# A helical minibinder against a Chloroflexota CBS domain protein

The binder covered a surface of strands, loops and neighboring helices on a CBS domain-containing protein from a Chloroflexota bacterium, where hydrophobic and aromatic side chains lay among serines and charged groups. It was a 77-residue minibinder of three helices, and its first helix made most of the contact.

Target sequence: MPLLVRDVMTIGVPVCRDSETCGEVLARLQSEGARGEVVVALDEDGMACGWMSRERIAEADSTRAIGEMMEEDIPTVSPSIPAEAAAQLMRDRGVDHLFLMHDWPGEPRPSAVISLKDIEKRLEGSHADHS

Starting binder: SSLLERRFEEHLIDIAGVALDIIEEAPPEEVEEVAEEYKRKLREAFEEALKKIEVSGRQKSLYRRLIKILEEAARRR

This is the structural model for those sequences.
């Protein structure tokens, strides 16, 4: 049985307003544990409008708004496909994270995220010691 | 306190949303297993919250409603 996206993903994604500064958001992400590796930004209407990794937030000028620095395309994935297929999709698109976006009554919201790093780590643990 | 309470409710909603997405896409023969798995995740989150916060009646009601939503989604498939 292949490893699926849902076996590797992290349930839950912190959100912020696109007008918050990178410094403000970084402080909040430090309290989020495993969920704090990325953030999804919401616009004034509460709609997801972009995302940014904790690494990029930490490198950014702390006074810059998330909306100035974020990735505006939020790439998505089905939780039911093989993790290796999701990794290939990420490589083909030049992205290192994919999101699950759920249409909870009303508005789409980010419910989970999967990273290329986490997939590769799971696959490396399976192969590396026996080559 | 209030931050932990908001995170608890959001986490329950995230678990349920993921479950509904999986159930929608899963083959009919896998649906009940997925629903049971995610009901267990909801239960575990609820039990963990009881160790850390005073869970309100509204929050208990949310938990029960999410369990029911998953049961209904599985039945409709």
């Amino acid at each position: 049985m292949p490893l699926l996206v849902r076996d590797v993903m992290t349930i839950g994604v912190p959100v912020c307003r696109d007008s918050e500064t990178c410094g403000e958001v970084l402080a909040r992400l430090q309290s989020e544990g495993a969920r704090g590796e990325v953030v999804v930004a919401l616009d004034e209407d509460g709609m997801a409008c972009g995302w940014m990794s904790r690494e990029r937030i930490a490198e950014a000028d702390s006074t810059r708004a998330i909306g100035e620095m974020m990735e505006e395309d939020i790439p998505t994935v089905s939780p039911s496909i093989p993790a290796e297929a999701a990794a290939q999709l990420m490589r083909d698109r030049g992205v290192d994270h994919l999101f699950l976006m759920h249409d909870w009554p009303g508005e789409p919201r980010p419910s989970a995220v999967i990273s290329l790093k986490d997939i590769e780590k799971r696959l490396e643990g399976s192969h590396a010691d026996h080559s | 306190s209030s931050l932990l309470e908001r995170r608890f409710e959001e986490h329950l909603i995230d678990i349920a949303g993921v479950a509904l997405d999986i159930i929608e896409e899963a083959p009919p023969e896998e649906v009940e297993e997925v629903a049971e798995e995610y009901k267990r995740k909801l239960r575990e989150a609820f039990e963990e919250a009881l160790k850390k916060i005073e869970v309100s009646g509204r929050q208990k009601s949310l938990y029960r409603r999410l369990i029911k939503i998953l049961e209904e989604a599985a039945r409709r498939r």

All structures and changes in binding described here came from computation, not from experiment. Each mutant carried one or more swaps in the binder and was compared with the working design, the best one up to that point.

## 1. R7L + V34E

R7L + V34E weakened predicted binding. Arg7 on the binder's first helix had rested against target Glu32, which leucine hardly reached. Glu34 on the second helix formed a salt bridge with target Arg6, but binder Ile13 lost contact with target Trp104. The new charge pair apparently did not cover the losses, and the starting design stayed.

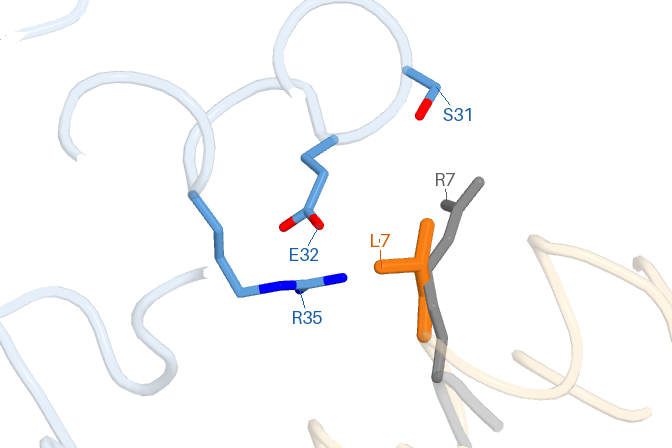
R7L beside target Ser31, Glu32 and Arg35, with the old side chain gray, the new one orange and target residues blue. Here and below, any dashes link polar atoms that lie close in one sampled model; the description keeps to bonds found in a majority of the models.

## 2. I13L

With I13L, predicted binding was stronger. Leucine at this first-helix position kept isoleucine's packing against target Trp104 and added a backbone hydrogen bond to it. Moving the branch point away from the backbone may have let the helix settle better against the indole ring. This mutant became the working design.

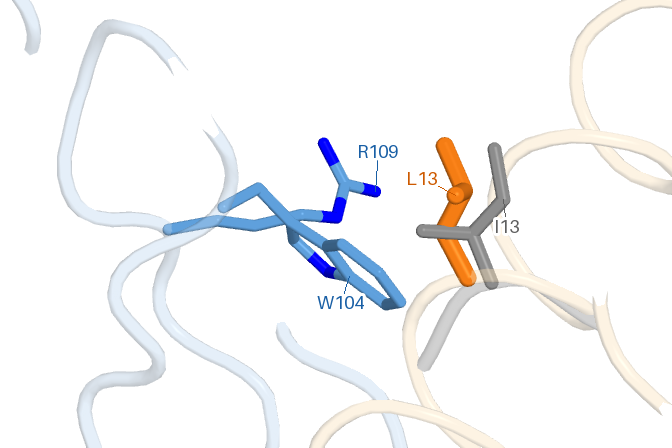
I13L with target Trp104 and Arg109.

## 3. E25Y

Predicted binding fell with E25Y. Binder Glu25, late in the first helix, had hydrogen-bonded to target Ser78, whereas tyrosine only grazed Ser78 and Ser80. A flexible carboxylate probably suited these loop hydroxyls better than a ring did. Binder Glu30 gained a salt bridge with target Arg6, but the swap was dropped.

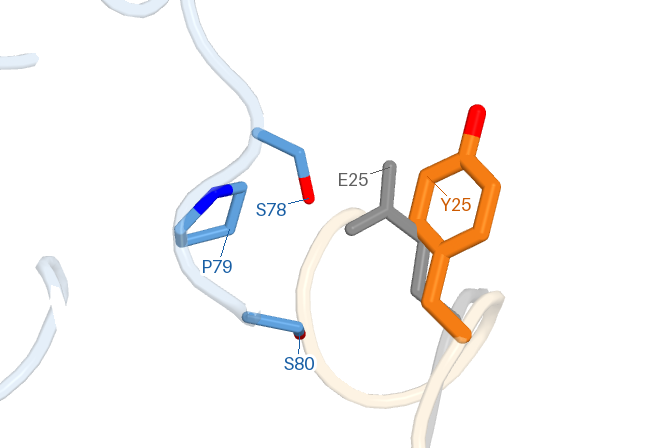
E25Y with target Ser78, Pro79 and Ser80.

## 4. R7Y + G17Q + V34T

R7Y + G17Q + V34T made predicted binding much weaker and was discarded. In the working design, binder Arg7 formed a salt bridge with target Glu32, and the backbone of binder Gly17 hydrogen-bonded to target His102. The mutant could not be placed reliably on the target, so its contacts offered no explanation. Crowding where glycine had allowed a close approach was one possibility.

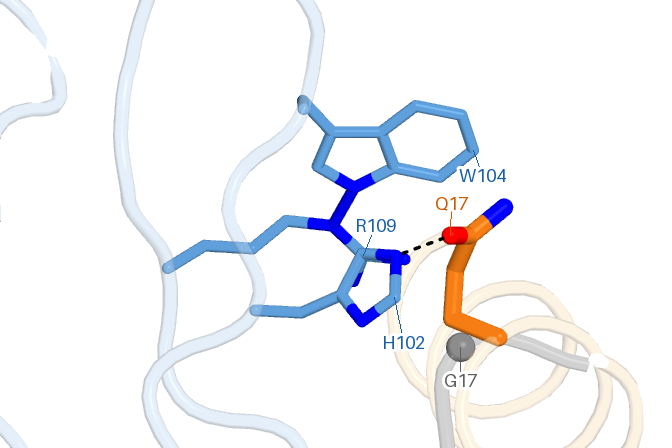
G17Q with target His102, Trp104 and Arg109.

## 5. R7K + E25Y

The pair R7K + E25Y gave weaker predicted binding and was not kept. Binder Lys7 preserved the salt bridge to target Glu32, and binder Glu30 again paired with target Arg6. Tyr25, however, gave up the hydrogen bond to target Ser78 and found no lasting partner. Since E25Y had already lost on its own, the result said little about lysine.

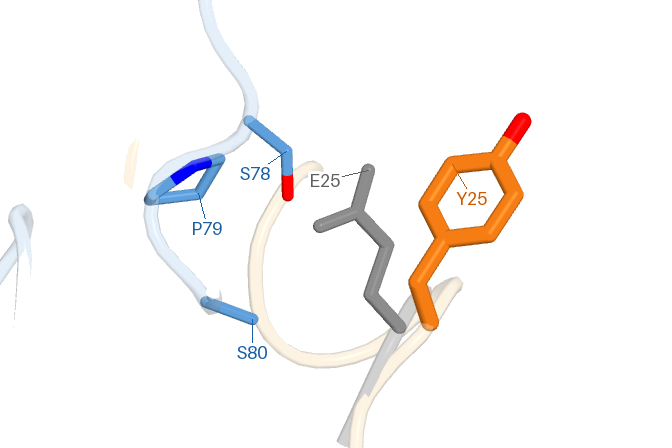
E25Y beside target Ser78, Pro79 and Ser80.

## 6. L20F

L20F alone sharply reduced predicted binding. Leu20 on the first helix had lain against target His102 and Trp104, and phenylalanine held neither. Binder Leu13 also left Trp104 for target Pro105, while binder Ile69 moved against Trp104 and binder Val18 lost target Ser111. The rigid ring seemed to fit poorly and disturb its neighbors, so leucine stayed.

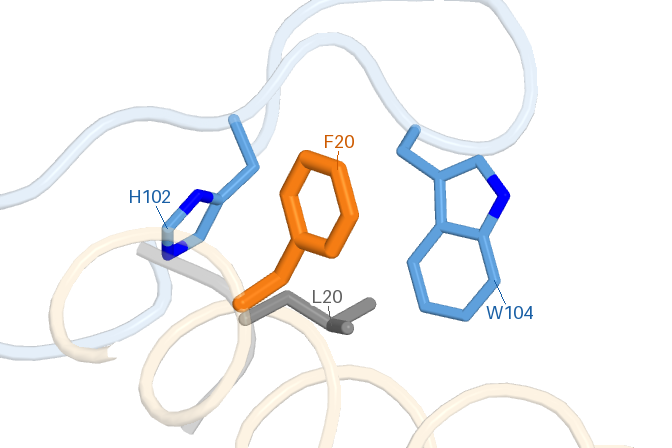
L20F with target His102 and Trp104.

## 7. R7L + L13K + I69A

Predicted binding was far weaker for R7L + L13K + I69A. Binder Leu7 could not maintain the salt bridge to target Glu32. Lys13 still lay against target Trp104, but without the backbone hydrogen bond. Position 69 on the third helix had no stable target contact before or after, so any effect there was probably on the binder's own packing. None of the swaps was retained.

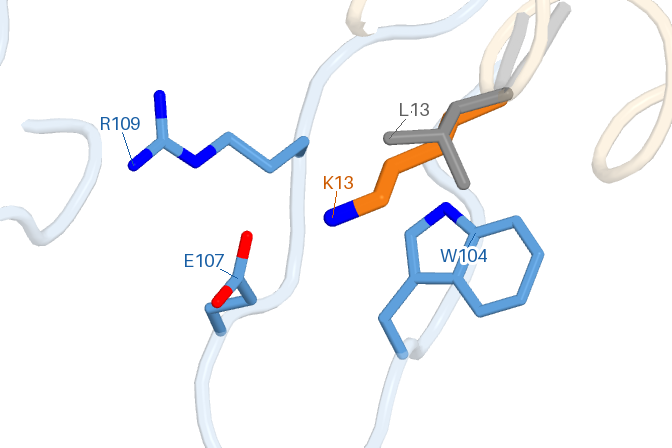
L13K with target Trp104, Glu107 and Arg109.

## 8. D21H + K41D

D21H + K41D also brought a large drop in predicted binding. Binder Asp21 had hydrogen-bonded to target His102; histidine instead lay against target Pro79 and Leu100 and bonded to the Met101 backbone. On the second helix, Asp41 lost lysine's faint touch on target Ile11, and binder Leu13 lost its hydrogen bond to target Trp104. The new contacts appeared to be poor substitutes, and the working design stood.

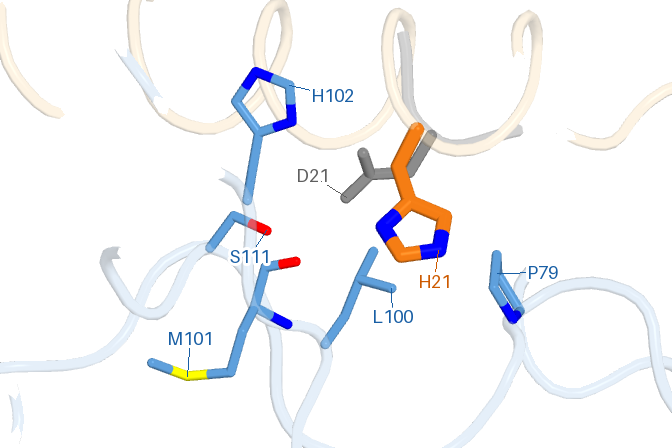
D21H with target Pro79, Leu100, Met101, His102 and Ser111.

## 9. D14A + R40E

D14A + R40E strengthened predicted binding. Binder Ala14 kept contact with target Ser111 but surrendered aspartate's contact with Gly12 and its salt bridge with Arg109. Binder His11 gained a hydrogen bond to target Arg35, while binder Leu13 lost its bond to Trp104. Position 40 had no persistent target contact in either form.

The contacts did not clearly explain the gain. Alanine may have favored the helix or avoided the cost of burying a charge, but neither swap was tested alone. Both entered the working design.

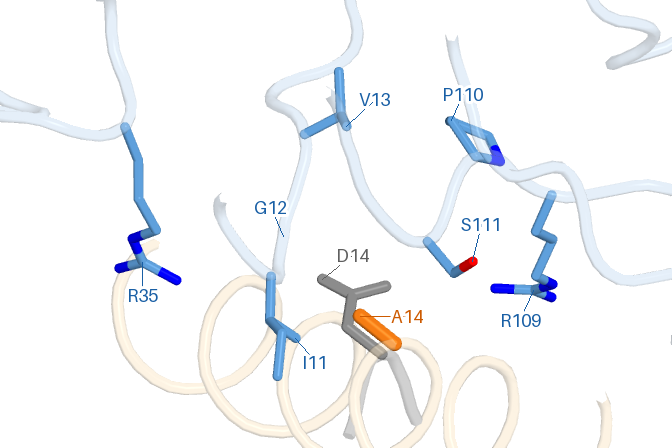
D14A with target Gly12, Arg35, Arg109 and Ser111 among the surrounding residues.

## 10. E10N + H11M + V18A

Predicted binding rose with E10N + H11M + V18A, all on the first helix. Asn10 hydrogen-bonded to target Arg109, where glutamate had held no partner. Met11 traded histidine's hydrogen bond to target Arg35 for packing across Ile11, Gly12 and Arg35. Ala18 only brushed target Met9, Leu100 and Ser111, where valine had pressed on Met9, Ile11 and Ser111.

Elsewhere, binder Leu3 and Arg7 engaged target Arg28, and binder Tyr38 reached target Ile11. The helix may have seated better as a whole, though no single swap could be credited. All three were carried forward.

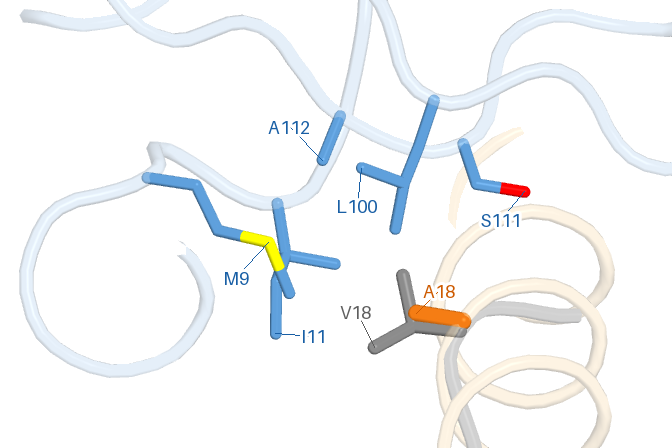
V18A with target Met9, Ile11, Leu100, Ser111 and Ala112.

## 11. R7H + L13V + A18Y

R7H + L13V + A18Y left predicted binding much weaker. Binder Tyr18 made broad contact around target Met9, His102 and Ser111, and Val13 touched target Trp104 and Pro105, but the binder shifted. His7 abandoned arginine's network with target Arg28, Ser31 and Glu32 for Gly12, Val13 and Pro14, and binder Asn10 lost target Arg109. Local gains seemed to cost the overall fit, and the mutant was set aside.

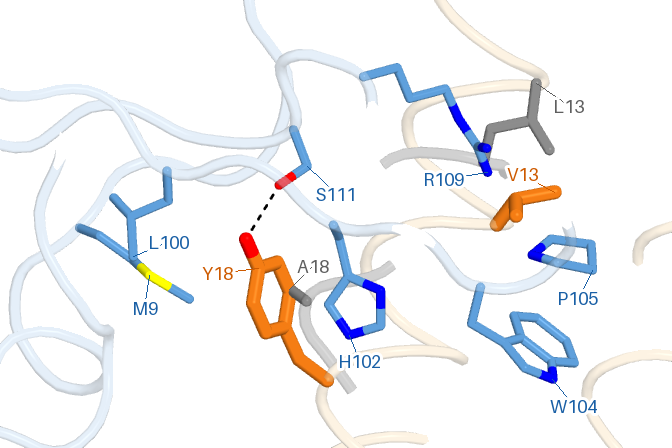
A18Y and L13V with target Met9, Leu100, His102, Trp104, Pro105 and Ser111.

## 12. M11Y + E25R + L66E

For M11Y + E25R + L66E, predicted binding declined. Binder Tyr11 kept target Ile11 and Arg35 but lost Gly12. Arg25 lacked glutamate's hydrogen bonds to target Ser78 and Ser80, and binder Asp21 lost its bond to target His102. On the third helix, Glu66 still met target Trp104, though with a charged side chain. Any of these could have contributed, and no swap was kept.

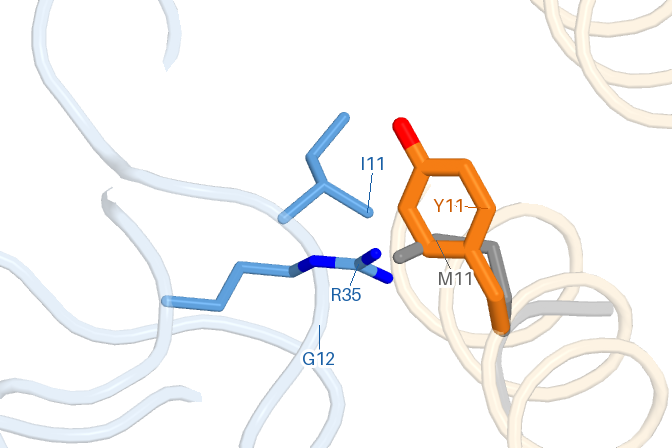
M11Y with target Ile11, Gly12 and Arg35.

## 13. A18R

A18R by itself made predicted binding far weaker. Where alanine had scarcely touched, arginine pressed on target Met9, Leu100, Ser111 and Ala112 and hydrogen-bonded to Ser111 and the Met101 backbone. The binder shifted, and its Arg7 lost bonds to target Arg28 and Ser31 and packing against Glu32. Accommodating the long side chain probably displaced the helix, so alanine remained.

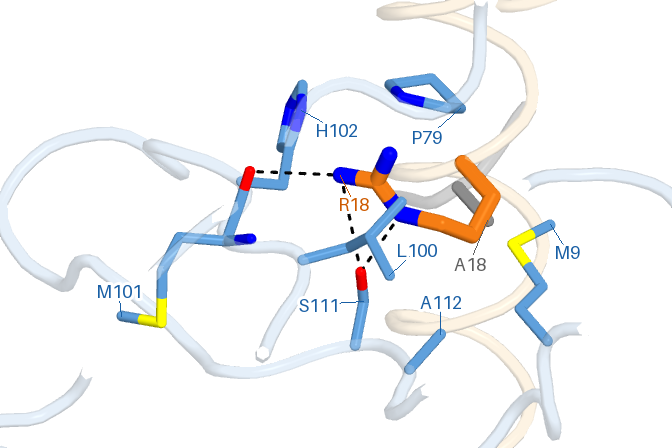
A18R with target Met9, Leu100, Met101, Ser111 and Ala112.

## 14. A18D

A steep loss of predicted binding followed A18D as well. Aspartate gained a hydrogen bond to target Ser111, but binder Leu3 and Arg7 lost contacts with target Arg28, and Arg7 lost a bond to Ser31. Because aspartate is short, bulk was unlikely to be the whole problem: this partly hydrophobic spot appeared to disfavor charge too. The working design was unchanged.

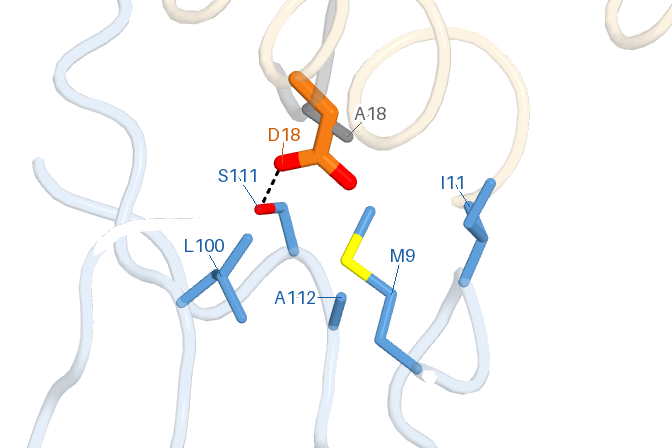
A18D with target Met9, Ile11, Leu100, Ser111 and Ala112.

## 15. L20W + I22L

L20W + I22L lowered predicted binding and was not adopted. Binder Leu22 reproduced isoleucine's contacts with target Arg6 and Pro79. Trp20 kept target His102 but lost Trp104, and binder Asn10 lost its bond to target Arg109. Together with L20F, this suggested that aromatic rings bridged His102 and Trp104 less well than leucine, although I22L may have contributed.

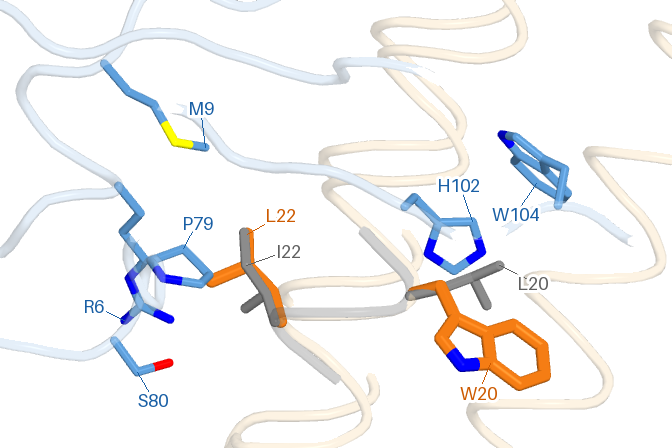
I22L and L20W with target Arg6, Pro79, His102 and Trp104.

## 16. L13E + D21Y + I22V

Weaker predicted binding came with L13E + D21Y + I22V. Binder Glu13 still touched target Trp104, and Val22 kept target Arg6 and Pro79. Tyr21, like histidine before it, exchanged the hydrogen bond to target His102 for packing on Pro79 and Leu100. Binder Arg7 and Asn10 also lost contacts. The polar bonds may have mattered more than the added packing, and the mutant was dropped.

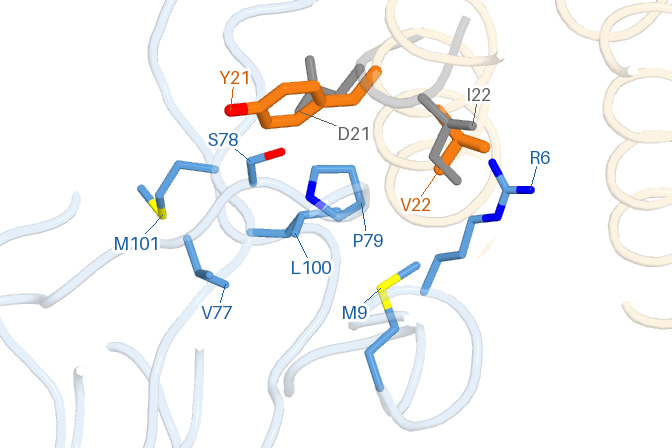
D21Y and I22V with target Arg6, Pro79 and Leu100 among nearby residues.

## 17. L13I + G17W

L13I + G17W cut predicted binding severely. Binder Trp17 spread across target His102, Trp104, Arg109 and Ser111, but Ile13 no longer held Trp104, and binder Leu3 and Arg7 lost contacts around target Arg28 and Glu32. The indole may have propped the helix away from the surface, though the return to isoleucine also undid an earlier gain. Neither swap was kept.

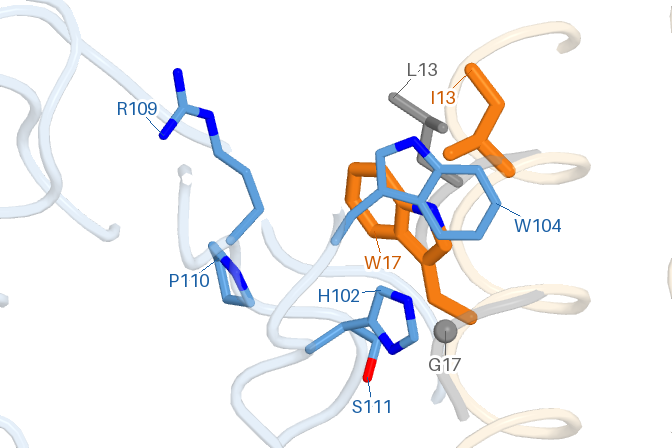
G17W and L13I with target His102, Trp104, Arg109, Pro110 and Ser111.

## 18. M11E + A18D

With M11E + A18D, predicted binding was much weaker, and the working design stayed. No dependable bound structure emerged, so new contacts could not be read. The swaps put acids where binder Met11 had covered target Ile11, Gly12 and Arg35 and where Ala18 had faced target Met9 and Leu100. A18D had already caused a large loss alone, leaving the effect of M11E unresolved.

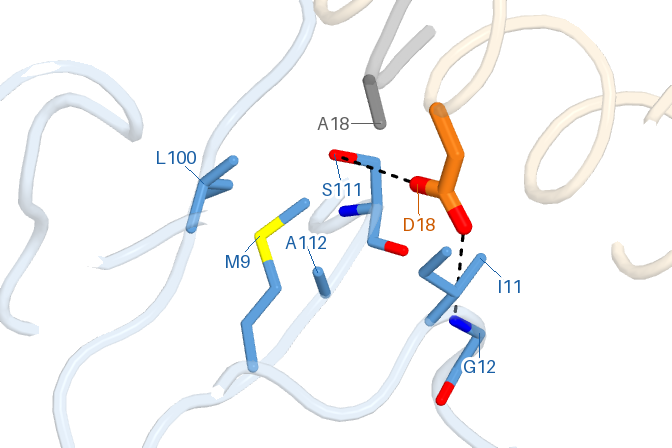
A18D near target Met9, Ile11, Gly12, Leu100, Ser111 and Ala112.

## What the predictions favored

The best design was mutant 10, which carried E10N + H11M + I13L + D14A + V18A + R40E relative to the start. Its predicted binding was far stronger than the starting binder's, and its interface was modelled with confidence.

Final binder: SSLLERRFENMLLAIAGAALDIIEEAPPEEVEEVAEEYKEKLREAFEEALKKIEVSGRQKSLYRRLIKILEEAARRR

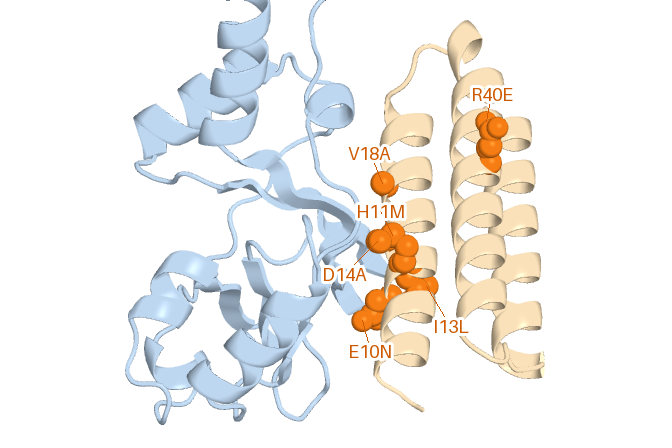
The final complex, with the target pale blue, the binder pale orange and side chains that differ from the start shown as orange spheres.

The predictions favored a close-lying first helix with polar anchors along its length. Binder Arg7 engaged target Arg28, Ser31 and Glu32, and Asn10 met target Arg109. Further along, binder Asp21 bonded to target His102 and Glu25 to target Ser78 and Ser80, while Glu30 on the second helix paired with target Arg6.

Between these anchors, nonpolar, nonaromatic side chains fared best. Binder Leu13, Ala16, Leu20 and Leu66 surrounded target Trp104, Met11 covered target Ile11 and Gly12, and Ile22 lay against target Arg6 and Pro79. Facing the target's strands, the favored residues were small: Ala14, Gly17 and Ala18.

The clearest swaps to avoid, each tested alone, were arginine or aspartate at binder position 18, phenylalanine at 20 and tyrosine at 25. Evidence against enlarging Gly17 or replacing Arg7 and Asp21 came only from combined swaps. Across the series, extra contacts at one position did not improve predicted binding when they came with a loosened hold along the rest of the helix.